# Side-chain edits at a minibinder interface with Rpo5

The target is the archaeal DNA-directed RNA polymerase subunit Rpo5.

Target sequence: MVDVLVHEMVPTHEILGEKEVEELLDRFNVTTVQLPIILDTDPAIKGLEARIGDVVKITRSSPDVGTSFAFRVVTEL

Starting binder sequence: SSYKEYERIRQAGGVDPREARFAAMMVVEILRENGISIRSPSEEELIDMALEELDIPDPSRRQRNQVRQQVREVVAENQ

All structures and binding effects described here are computed rather than measured.

## The nonpolar faces of helices 1 and 2

Two binder edits, F to I at position 22 and E to D at position 52, together seem to diminish predicted affinity sharply. In the parent sequence, F22 on helix 2 lies against target L24, F28, V30, L35 and F71, while E52 on helix 3 only grazes target R60 and R72. The mutant cannot be placed reliably on the target. Loss of the aromatic ring is the likelier cause, although the edits are not separated.

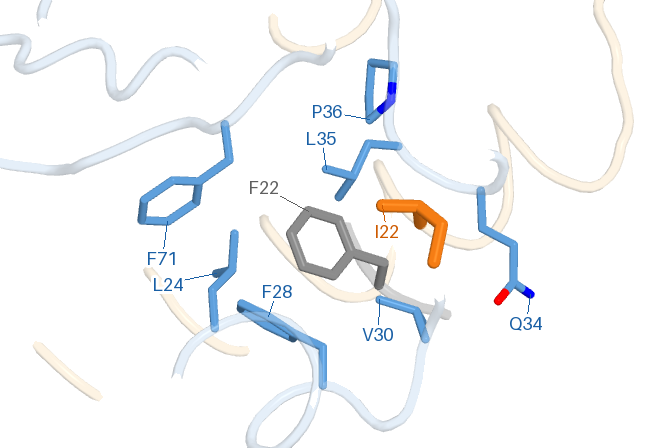
F to I at position 22, with the old side chain in gray, the new one in orange and target residues including F28, L35 and F71 in blue. These views use one predicted model apiece and draw its polar contacts as dashes; the text counts only contacts that most of the models share.

For the mutant with Y to M at position 6, predicted affinity relative to the parent sequence falls. On helix 1, the tyrosine rests on target P36 and I37, whereas methionine only brushes target V33 and L35. Binder Y3 also loses target L39 and L77, suggesting that the helix sits less well.

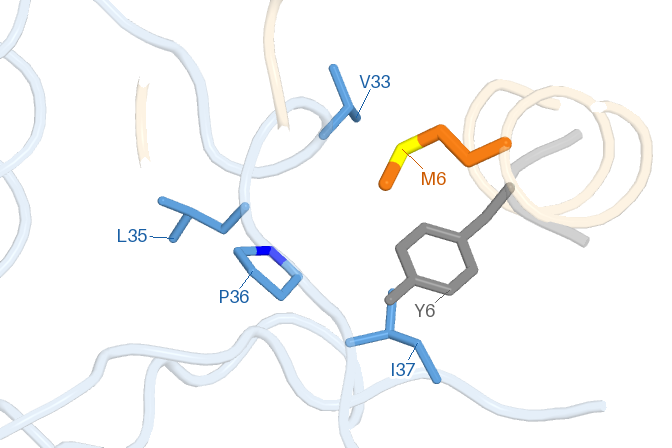
Y to M at position 6, beside target V33, L35, P36 and I37.

## Helix 2 along target R27, F28 and Q34

Introduce E to Q at position 29 and the result is a steep decline in predicted binding. Binder E29 forms a salt bridge with target R27 and touches target F69. Glutamine, similar in size but neutral, makes neither contact and meets target F28 instead, which points to a role for the charge.

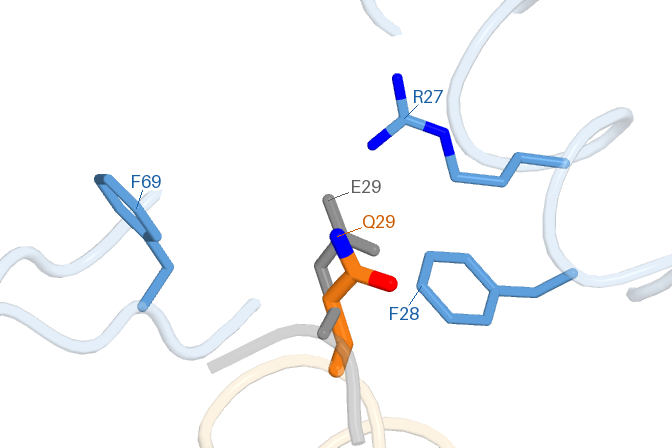
E to Q at position 29, with target R27, F28 and F69.

Introduced into the parent sequence, R to D at position 18 produces a predicted gain in binding and is carried forward. Both side chains touch target Q34. Elsewhere, binder E29 gains target F28 and binder E19 loses target Q34. These shifts do not clearly explain the gain, but an acidic residue may stabilize the start of helix 2.

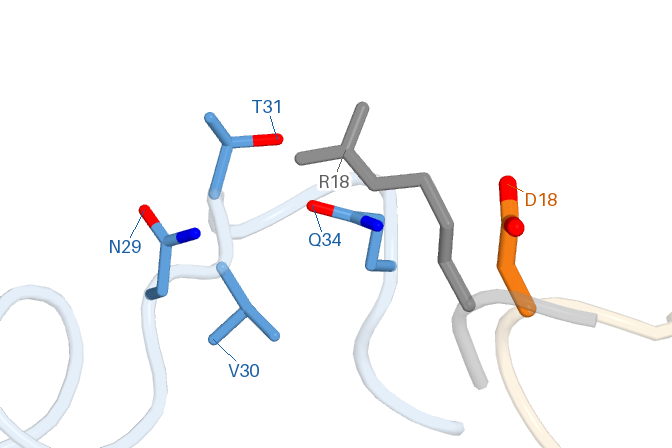
R to D at position 18, near target N29, V30, T31 and Q34.

E to D at position 29 seems to diminish modelled affinity greatly. Aspartate keeps the salt bridge with target R27 but, one carbon shorter, no longer reaches target F69. Other salt bridges rearrange: binder E33 and D55 pair with target R27 and R72, respectively, while binder E52 loses target R60. Charge alone appears insufficient at position 29.

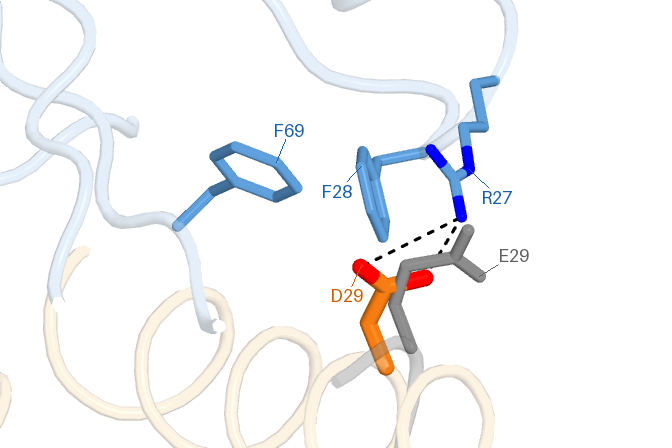
E to D at position 29, with target R27, F28 and F69.

With M to K at position 25, computed affinity for the target falls. Both side chains lie against target F28, and lysine adds a hydrogen bond to its backbone, while binder E53 loses target A70. The cost of placing a charge beside a nonpolar patch may outweigh the new bond.

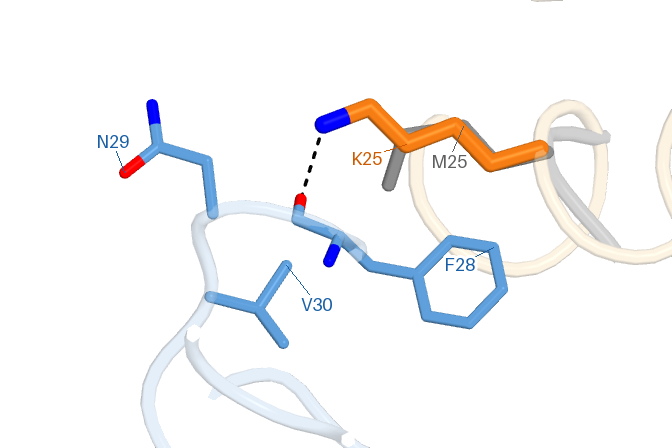
M to K at position 25, beside target F28, N29 and V30.

Combine Y to E at position 3 with F to Y at position 22, and predicted binding declines severely. In the parent sequence, Y3 on helix 1 covers target I37, L39 and L77, and F22 occupies the hydrophobic patch around target F28 and F71. Both edits bring polar groups to nonpolar surfaces, but no dependable bound structure emerges, and this mutant cannot apportion the loss.

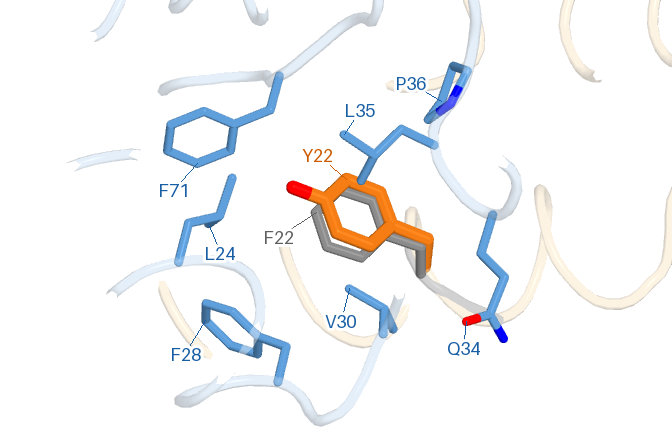
F to Y at position 22, with the mutant laid onto the earlier design's pose near target F28, L35 and F71.

Placed in the parent sequence, E to M at position 29 produces a loss in predicted binding. Methionine touches target R27, F28 and F69 but cannot form the salt bridge. The penalty is milder than with glutamine or aspartate, perhaps because nonpolar packing partly compensates. Of the four residues, only glutamate offers both reach and negative charge.

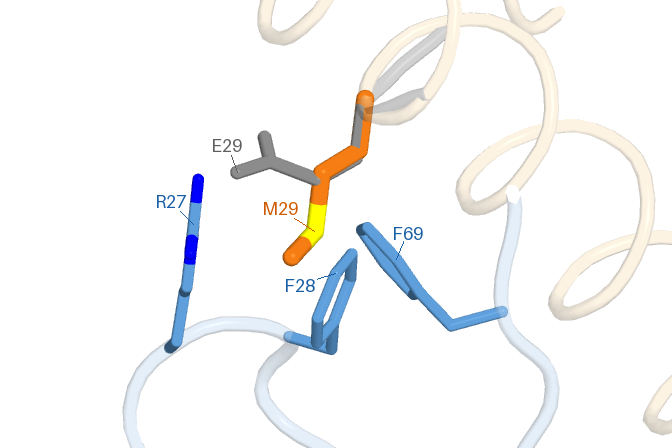
E to M at position 29, with target R27, F28 and F69.

## Helix 1 and the ends of helix 2

Together, Y to R at position 6 and E to L at position 33 seem to enhance predicted affinity, and both enter the parent sequence. Binder R6 keeps the tyrosine's contact with target I37 and adds hydrogen bonds to the backbone of target V33 and L35. Binder L33, late in helix 2, meets target F69 as the glutamate does, but is plausibly a better partner for an aromatic ring. Binder S1 also gains a hydrogen bond to the backbone of target E76, and binder K4 reaches target L77, although some packing elsewhere is lost. Neither edit can be credited alone.

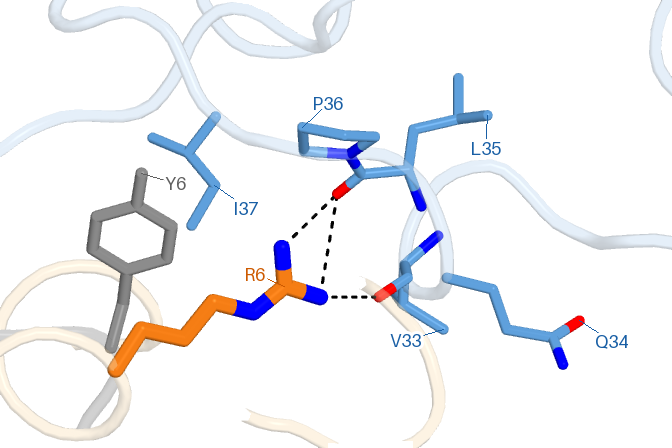
Y to R at position 6, alongside target V33 through I37.

For the mutant with D to R at position 18, predicted affinity drops below that of the parent sequence. Contact with target Q34 persists, while binder S1 loses its bond to target E76. This reversal supports the earlier preference for aspartate, again without a local contact to explain it.

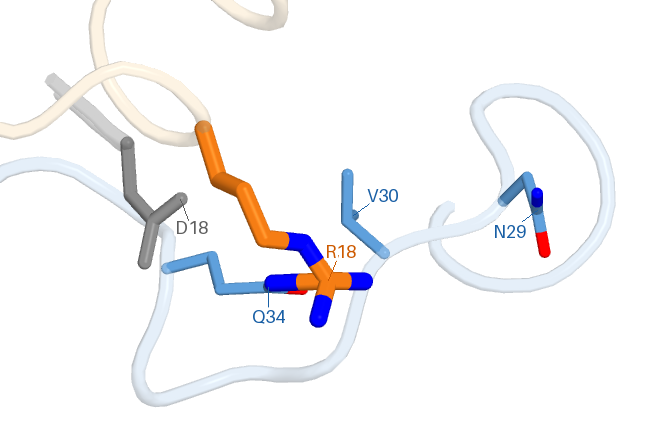
D to R at position 18, near target N29, V30 and Q34.

Introduce Y to I at position 3 with E to Q at position 29, and a large decline in computed binding follows. Isoleucine keeps target I37 but trades target L39 and L77 for T75, and binder S1 and K4 release the target's C-terminal end. Glutamine retains target F28 and F69 but forfeits the salt bridge with target R27. Because the glutamine edit is very costly alone in an earlier parent sequence, the isoleucine's share is uncertain.

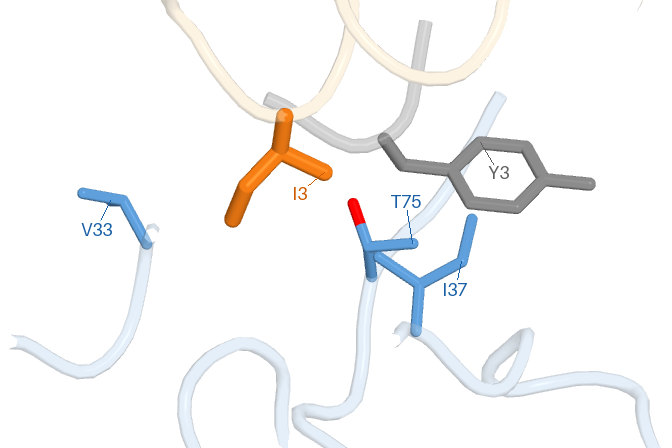
Y to I at position 3, with the old binder laid onto the new pose beside target V33, I37 and T75.

## Helix 3, its adjoining loop and the central patch

Introduced into the parent sequence, M to Q at position 49 produces a predicted loss in binding. This helix 3 methionine only skims target V65, and glutamine has no lasting target contact. Binder N34 also loses its packing against target V65, and binder S1 its bond to target E76. A nonpolar side chain here may help seat this edge of the interface.

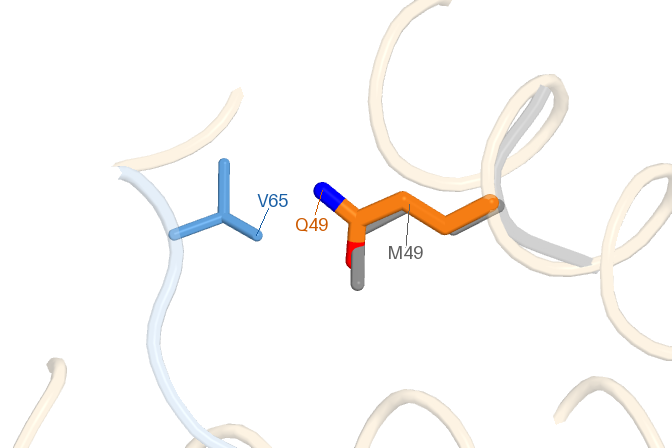
M to Q at position 49, near target V65.

F to Y at position 22, this time alone, seems to diminish predicted affinity drastically. The phenylalanine nestles among target F28, V30, L35, P36 and F71, whereas the mutant has no trustworthy placement. Tyrosine adds only a hydroxyl, so the site probably lacks either room or a hydrogen-bonding partner for it.

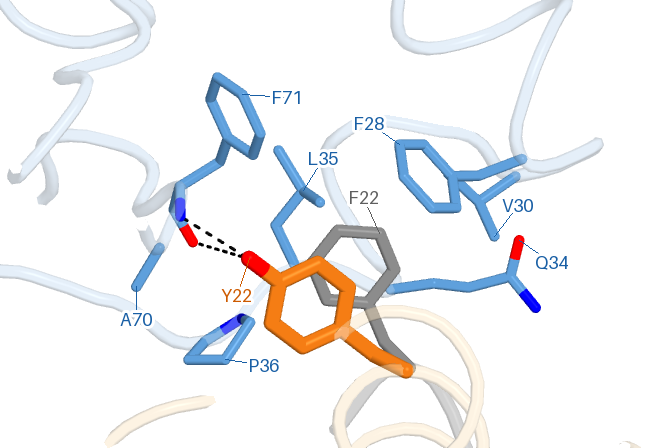
F to Y at position 22, among target F28, V30, L35, P36 and F71.

For the mutant with F to V at position 22, modelled affinity falls steeply. Valine still touches target L35 and P36 but misses target F28, V30 and F71. Taken with the isoleucine and tyrosine mutants, this suggests that the site needs a large, wholly nonpolar ring.

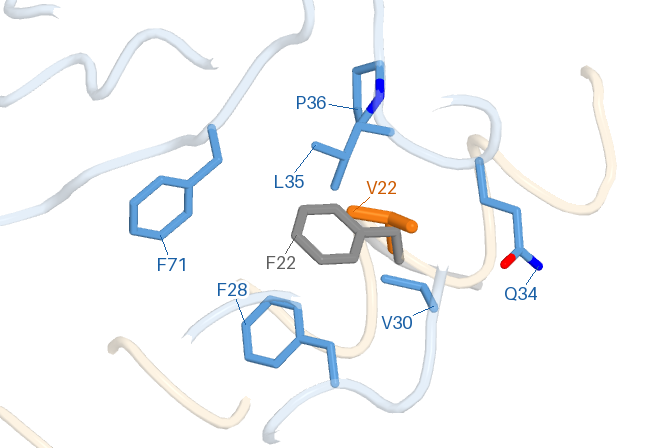
F to V at position 22, among target F28, V30, L35, P36 and F71.

Introduce E to N at position 53 and predicted binding improves, so the edit is kept. This helix 3 position gives up a salt bridge with target R60 but retains its backbone hydrogen bond to target R72. Asparagine adds a hydrogen bond to the backbone of target F69 and rests against target A70, and binder M49 regains target V65. The shorter, neutral amide seems to fit more closely along the target strand.

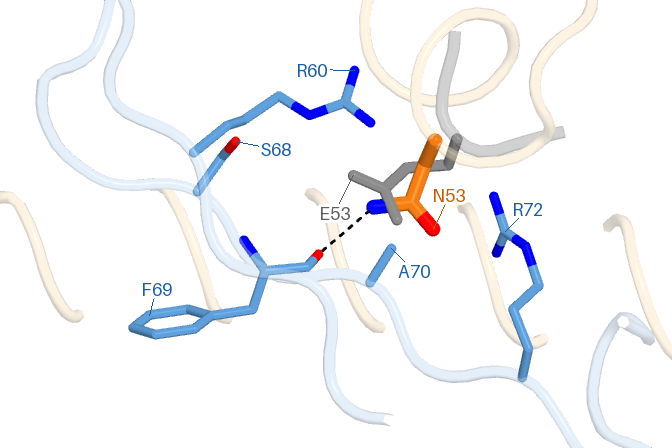
E to N at position 53, with target R60, S68, F69, A70 and R72.

Added to the parent sequence, D to E at position 55 and R to E at position 61 produce essentially no net change in predicted binding and are not retained. Either acid at loop position 55 forms a salt bridge with target R72, with glutamate adding some packing. Position 61 on helix 4 makes no persistent target contact in either form.

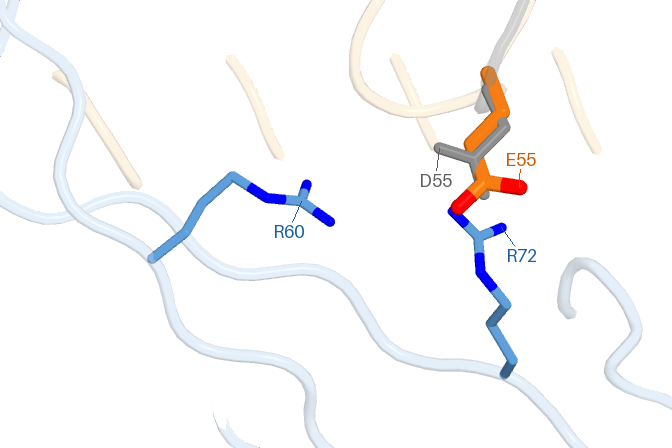
D to E at position 55, near target R60 and R72.

## The whole interface

The best design carries Y to R at position 6, R to D at position 18, E to L at position 33 and E to N at position 53. It is predicted to bind far better than the starting design, and its interface is modelled with confidence.

Final binder sequence: SSYKERERIRQAGGVDPDEARFAAMMVVEILRLNGISIRSPSEEELIDMALENLDIPDPSRRQRNQVRQQVREVVAENQ

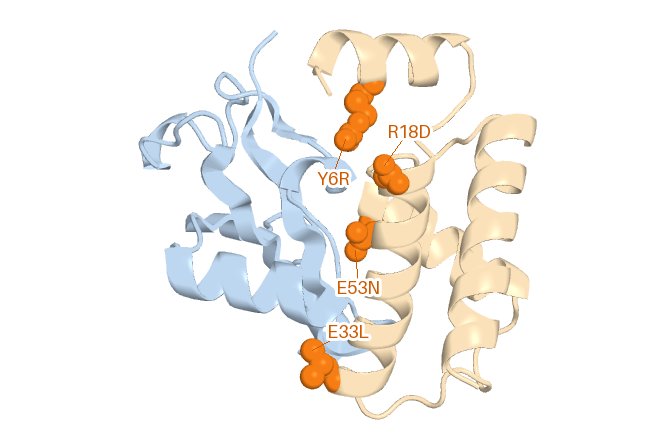
The final complex, with the target in pale blue, the binder in pale orange and side chains that differ from the start as orange spheres.

The predictions favor a nonpolar face on binder helix 2, with F22, M25 and M26 on the patch around target F28, and I30 and L33 on target F69. Beside it, binder position 29 does best with glutamate, which pairs with target R27, and position 18 prefers aspartate to arginine.

On the flanks, the favored design places Y3 on target I37, L39 and L77 and M49 on target V65, while binder R6 and N53 hydrogen-bond to the target backbone. The predictions argue against shrinking or hydroxylating binder F22, shortening or neutralizing E29, and using methionine at position 6, lysine at position 25 or glutamine at position 49.